The binder covers a patch on an SCP2 sterol-binding domain-containing protein from Caulobacteraceae, where a loop leads into a methionine-rich helix beside a second helix bearing charged side chains. All structures here are predicted, and effects on binding are judged from those models rather than measured.

Target: MTTEINLNNVTTTIAEVAANLAPIGKKVKMDVGFAAPIIYDGTVTPAKVDNVDRETDTTIRMDHATFLALSQGQTTGPAAMMAGKLKITGDMGAAMAFQGIMDRVQKAYKGG

Starting binder: SRALRRLKRLINEANEIIDEAERIPEDSPERRRFLYMLRGLRLHMKNRYRDVRRLPPSPERERELERLVAMYRRELREARRVLRRLQ

Predicted structure:
């Protein structure tokens, strides 16, 4: 796998993974140190994923270094939360459901 | 595989930490958040355990297992530190 970790590639990968899964039924914002956030809209089928900032049910925040570590499989979301490196505001259930999508995204970057 | 058995034991350890956290008598937002995080970590471990078991044996599979074991061991140590602070 040679995909670069940048806003466009990550957004596209999340959209591809999400298209194969049932929508969460909630909107999730990822604010992870790119120039714009990643917005997952799980209220439509297939889920819409883009970079147009708007109000969501849940916001996941972390610095870019933490996001890179997560994307490369060097840590997990729960562990980053325990260390205070990943912050969630809003609907915790939606955040946990979104973890499954990011787990599959992580596998795509690791080649499996 | 030794690494696969280690991974299974780490899942059992996650269960133990969850059980201990559930027995904390004070119902606080910190306890509830910790339990959410622990259950998420356990799910991640279980999913990876299942995925890796499906792969044929290979040096690459063994390296991935060793990576996962090392990562989860670190993460469970942090979880135990958090648990001690809540107790």
């Amino acid at each position: 796998m040679t995909t670069e970790i940048n806003l466009n590639n990550v957004t596209t990968t999340i959209a591809e993974v999400a298209a194969n899964l049932a929508p969460i039924g909630k909107k999730v914002k990822m604010d992870v140190g790119f120039a714009a956030p990643i917005i997952y809209d799980g209220t439509v089928t297939p889920a819409k994923v883009d970079n147009v900032d708007r109000e969501t049910d849940t916001t996941i925040r972390m610095d870019h270094a933490t996001f890179l570590a997560l994307s490369q499989g060097q840590t997990t979301g729960p562990a980053a939360m325990m260390a205070g490196k990943l912050k969630i505001t809003g609907d915790m259930g939606a955040a946990m459901a979104f973890q499954g999508i990011m787990d599959r995204v992580q596998k795509a970057y690791k080649g499996g | 595989s030794r690494a696969l058995r280690r991974l299974k034991r780490l899942i059992n350890e996650a269960n133990e930490i969850i059980d201990e956290a559930e027995r904390i008598p004070e119902d606080s937002p910190e306890r509830r958040r910790f339990l959410y995080m622990l259950r998420g970590l356990r799910l991640h471990m279980k999913n990876r355990y299942r995925d890796v078991r499906r792969l044929p044996p290979s040096p690459e599979r063994e390296r991935e297992l060793e990576r996962l074991v090392a990562m989860y061991r670190r993460e469970l140590r942090e979880a135990r530190r958090v648990l001690r602070r809540l107790q």

The binder's second helix runs from the target's M81, M82 and M92 across to D103 and K107. Its third helix follows the target loop from G73 to T76. Swaps always refer to the binder, and each candidate is built from, and compared with, the best design so far.

The first candidate, M37V, scores far below the starting design. Binder M37 rests against target M81 and M82, and with valine the complex cannot be modelled reliably. A short, branched side chain probably falls short of those methionines.

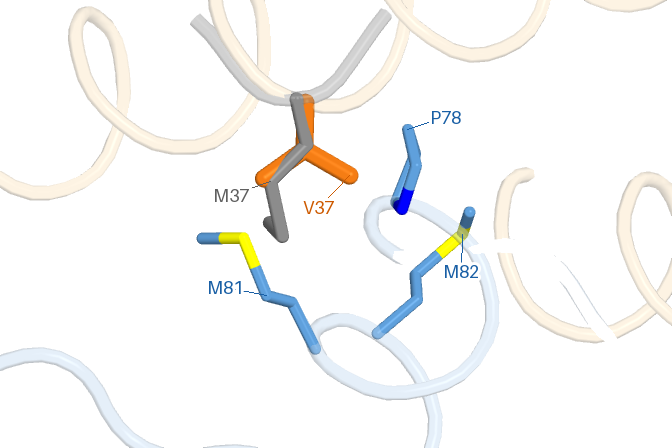
M37V beside target P78, M81 and M82, with the old side chain gray, the new one orange and target residues blue. Each close-up shows one of several predicted models, with close polar atoms joined by dashes; the text goes by what most predictions agree on, which may be fewer bonds.

L38I with V82I gives a better predicted binder, and both swaps are kept. Position 38 makes no consistent contact either way, whereas I82 reaches target M82, which valine did not. That extra nonpolar contact may help, although binder F34 leaves the same methionine.

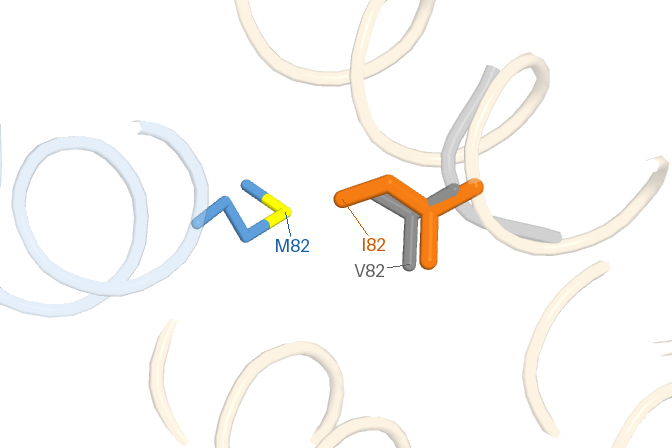
V82I next to target M82.

M37E with E75L scores far below the best design so far, with no dependable binding geometry. One swap puts a charge against the target's methionines, and the other removes hydrogen bonds to target T76. Either could be responsible.

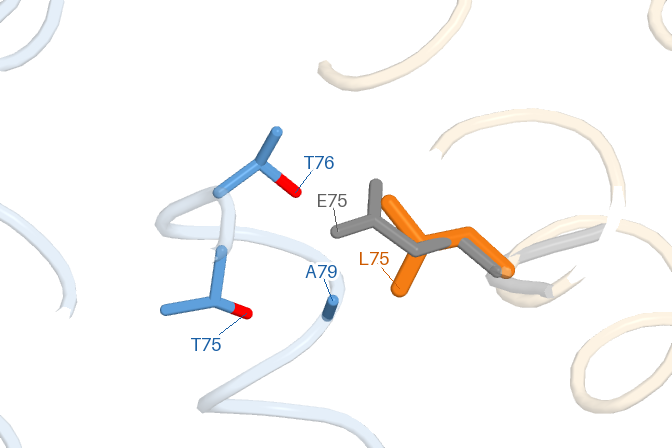
E75L laid onto the earlier design's pose, with target T75, T76 and A79.

R48E with A79S is a much poorer predicted binder, again without a reliable placement. Binder R48 had a salt bridge to target D103 and a hydrogen bond to Q106, while the binder's A79 touched target M82. This pair alone cannot tell us which change matters.

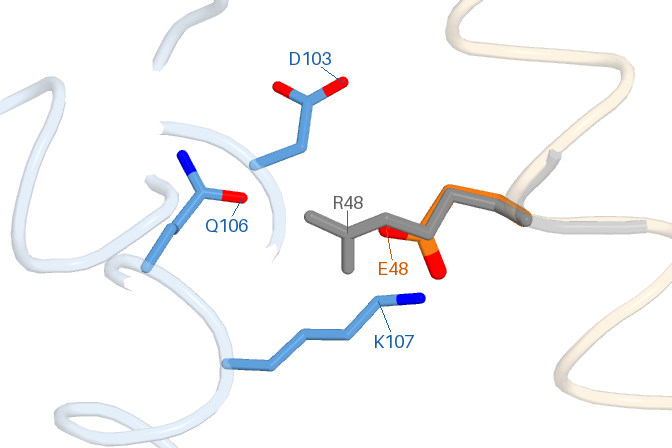
R48E near target D103, Q106 and K107.

Y36M, M37L and R48E together score above the best design so far and are carried forward. M36 keeps the contact with target M92 but gives up M96, and L37 still covers M81 and M82. E48 trades arginine's partners for a salt bridge to target K107. Glutamate is therefore workable here, which casts suspicion on A79S in the previous candidate, though the accompanying swaps differ.

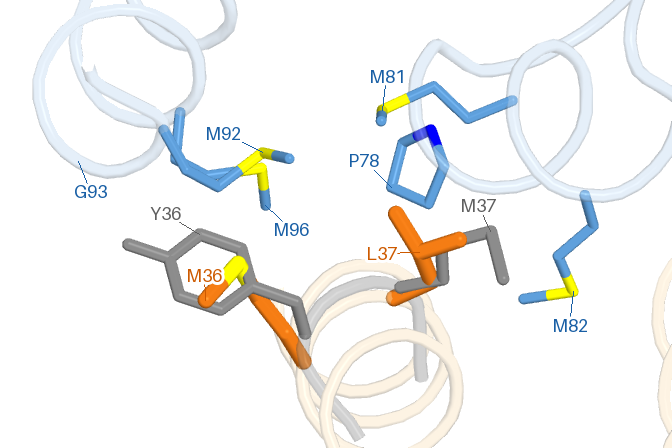
M37L and Y36M among target P78, M81, M82, M92 and M96.

Adding L55M and E78L makes a better predicted binder, which becomes the best design so far. Position 55 lies in a loop and has no lasting target contact. L78 settles against target M82 and A83, which glutamate did not engage, so it is the likelier contributor, though it is not tested alone.

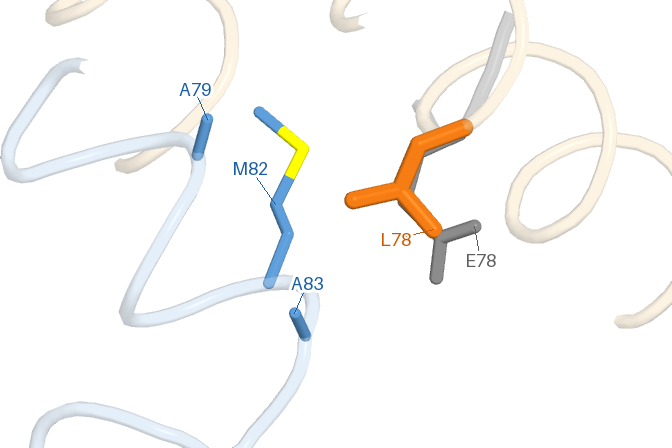
E78L beside target A79, M82 and A83.

E48R with M71K scores far lower, and the models no longer place the binder with confidence. The salt-bridging partner of target K107 becomes a like charge, while binder M71, which lay along target Q74, T75 and T76, gives way to a side chain that is costly to bury.

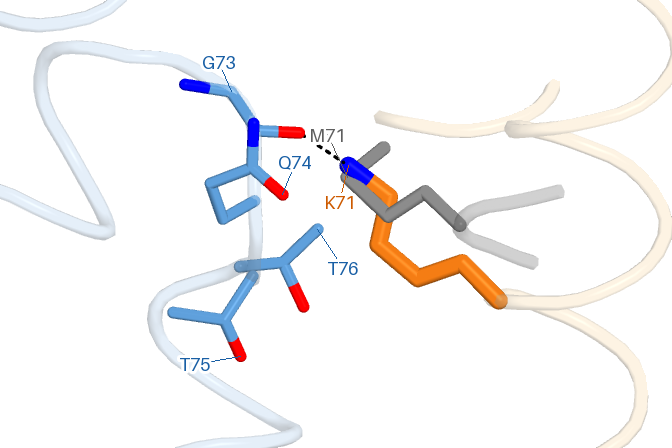
M71K against target G73, Q74, T75 and T76.

L37N with I82K also yields a far poorer predicted binder with an uncertain position. Both original side chains touched target M82, and L37 covered M81 too. Making both polar plausibly weakens the cover over this greasy patch.

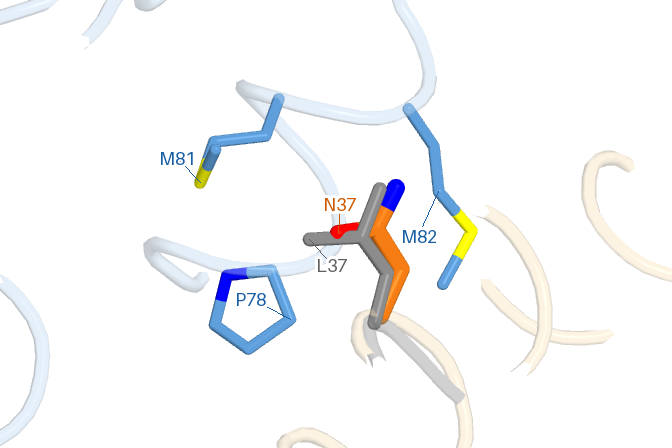
L37N laid onto the earlier design's pose, with target P78, M81 and M82.

The candidate carrying R67L and E75I scores well below the best design so far and has no trustworthy docking. Binder R67 hydrogen-bonded to the backbone of target G73, and E75 to T75 and T76. Neither replacement side chain can make those bonds, which may outweigh removing a positive charge near target K110.

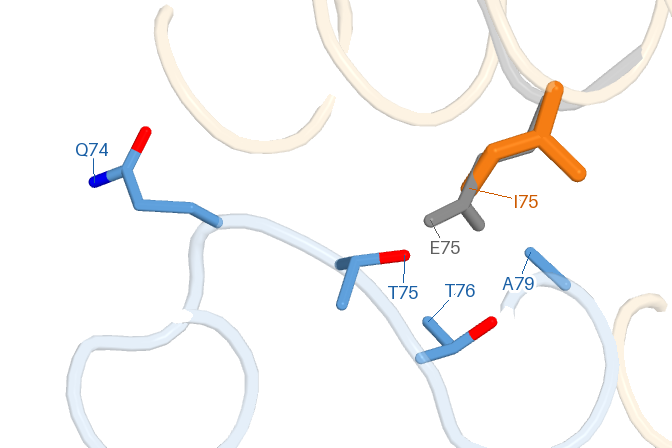
E75I laid onto the earlier design's pose, with target Q74, T75, T76 and A79.

G40W on its own is a better predicted binder and is retained. Glycine only grazed target P78, whereas tryptophan spreads across G77, P78, I88, M92, M96 and Q99. The ring appears to fill a largely nonpolar space that glycine left empty, more than compensating for binder L41 losing touch with target M82.

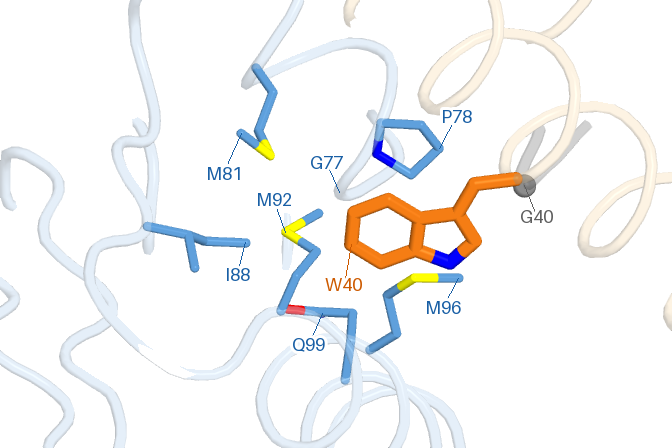
G40W surrounded by target G77, P78, M81, I88, M92, M96 and Q99.

L37R with R74L scores far below the new best design so far. R37 still lies against target M81 and M82, but brings a charge to a nonpolar surface. L74 loses arginine's hydrogen bond to the backbone of target Q74, and binder I38, which had come to touch target M82, slips away.

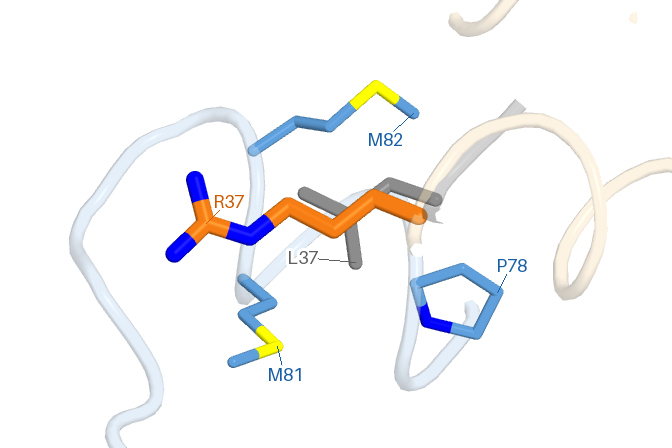
L37R beside target P78, M81 and M82.

E48N, R74N and E75L together make a much poorer predicted binder. Neither asparagine holds a target contact, so the bonds to K107 and the Q74 backbone go, as does binder D51's salt bridge. L75 leans on target A79 and M82 but abandons T75 and T76. The new nonpolar contact apparently cannot replace so much polar bonding.

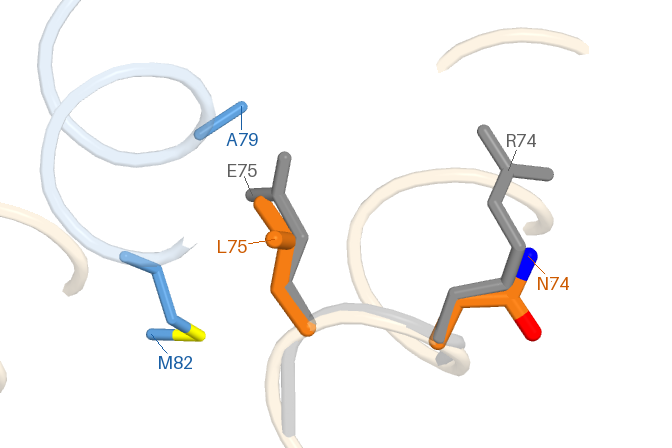
E75L and R74N near target A79 and M82, with the old binder laid onto the new pose.

With L41K and E64K the candidate scores far lower and finds no convincing place on the target. Binder L41 sat on target T76 and P78, an awkward spot for a charge. E64 only brushed target K110, but lysine there could add repulsion.

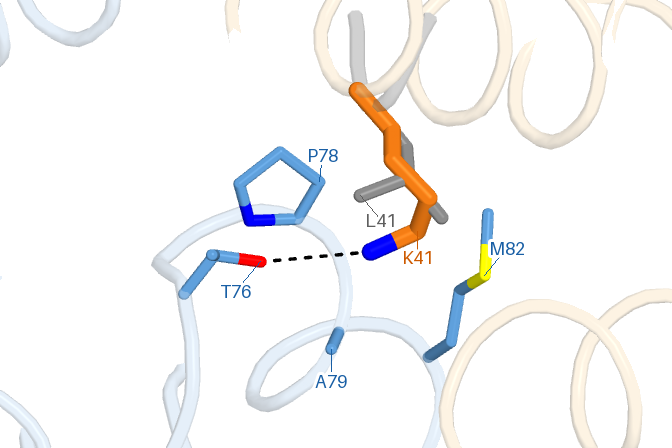
L41K near target T76, P78, A79 and M82.

E48R with I82V is a poorer predicted binder. R48 gives up the salt bridge to target K107 and makes only glancing contact with D103, so its original pairing does not return. V82 hardly reaches target M82.

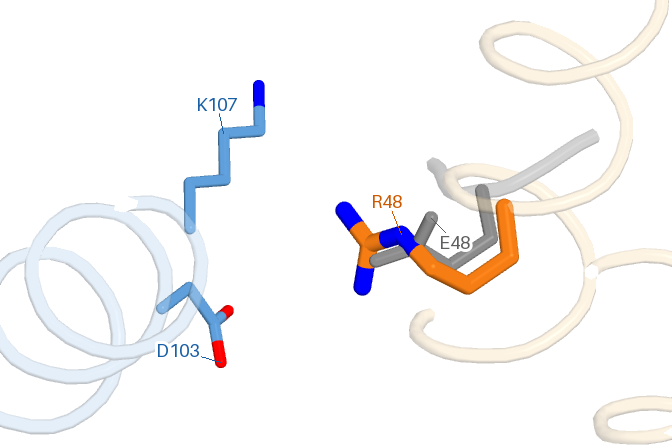
E48R with target D103 and K107.

I82V alone scores about level with the best design so far, which stays unchanged. Valine again loosens the contact with target M82, but binder F34 moves onto that methionine and may compensate. This points to E48R as the cause of the preceding drop, and suggests that isoleucine at 82 is dispensable in this design.

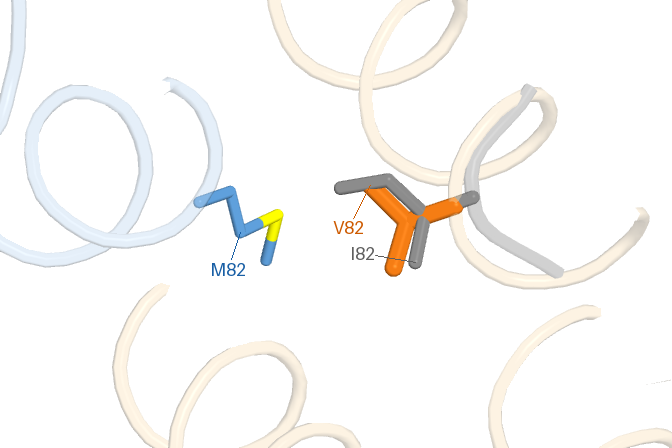
I82V next to target M82.

L37Y with E48H scores far below the best design so far. Y37 touches target P78 and M82 but loses M81, and H48 rests on D103 instead of pairing with K107. The whole binder shifts, perhaps to accommodate the tyrosine ring, and its I38, L41 and M71 each lose a contact.

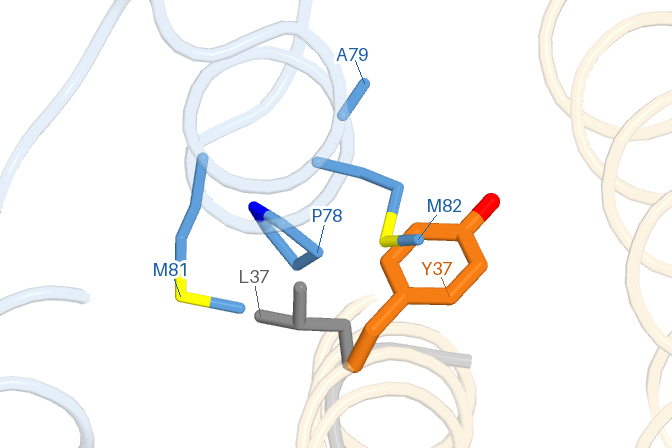
L37Y among target P78, A79, M81 and M82.

L37D with D51E gives a poorer predicted binder. The short, charged D37 keeps target M82 but lets go of M81. E51 fails to hold the salt bridge to target K107, and binder E48 ends up near the like-charged D103. The contacts do not explain why this drop is milder than with other polar residues at 37.

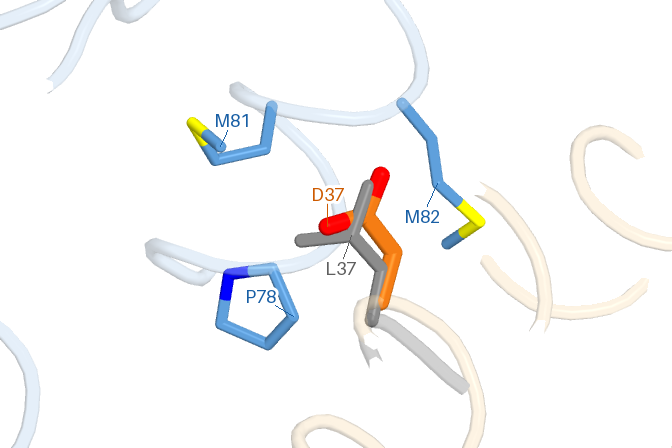
L37D beside target P78, M81 and M82.

D51N, L78E and I82K together score about the same as the best design so far and are not adopted. N51 only skims target K107, and E78 leaves M82 and A83. K82 still touches target M82, presumably through its hydrocarbon stem, and binder F34 joins it. These positions seem forgiving here, which makes L37N the stronger suspect in its earlier pairing with I82K.

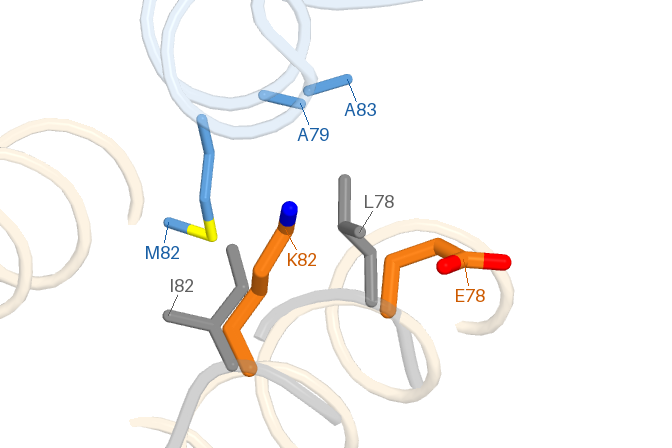
L78E and I82K near target A79, M82 and A83.

M36Y with W40V is a poorer predicted binder. Y36 adds target M96 to its contact with M92, but V40 reaches only P78 and M96, leaving G77, I88, M92 and Q99. Binder D51 also loses its salt bridge. Given the gain from G40W alone, losing the ring is the likely cause.

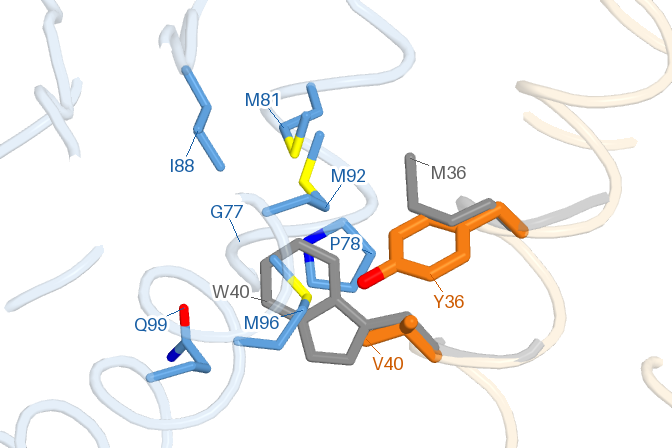
W40V and M36Y with target G77, P78, M81, I88, M92, M96 and Q99.

The best design overall is the one completed by G40W, which also carries Y36M, M37L, L38I, R48E, L55M, E78L and V82I. It scores far above the starting design, and its interface is predicted with confidence.

Final binder: SRALRRLKRLINEANEIIDEAERIPEDSPERRRFLMLIRWLRLHMKNEYRDVRRMPPSPERERELERLVAMYRRELRLARRILRRLQ

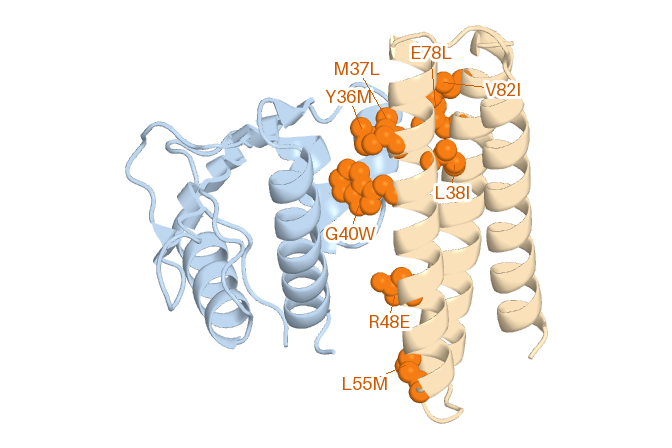
The final complex, with the target pale blue, the binder pale orange and side chains that differ from the start as orange spheres.

On this target, the predictions favor nonpolar cover at the center with polar bonds alongside. Binder position 40 does best with tryptophan, spanning target P78, I88, M92 and M96. Position 37 suits leucine or methionine against target M81 and M82. Valine scores much lower there, and every candidate with a polar, charged or aromatic residue at 37 also declines, though always with another swap.

Along the target loop, the models favor keeping binder L41 and M71 nonpolar and preserving the hydrogen bonds of R67, R74 and E75, with small, nonpolar A79 nearby against target M82. That evidence comes from combined swaps. Near target K107, glutamate at binder 48 is preferred, while binder positions 51, 78 and 82 allow more variety. The changes to avoid are shrinking W40, putting charge on the central nonpolar contacts, replacing the loop's hydrogen-bond partners with hydrocarbon, and returning arginine to position 48.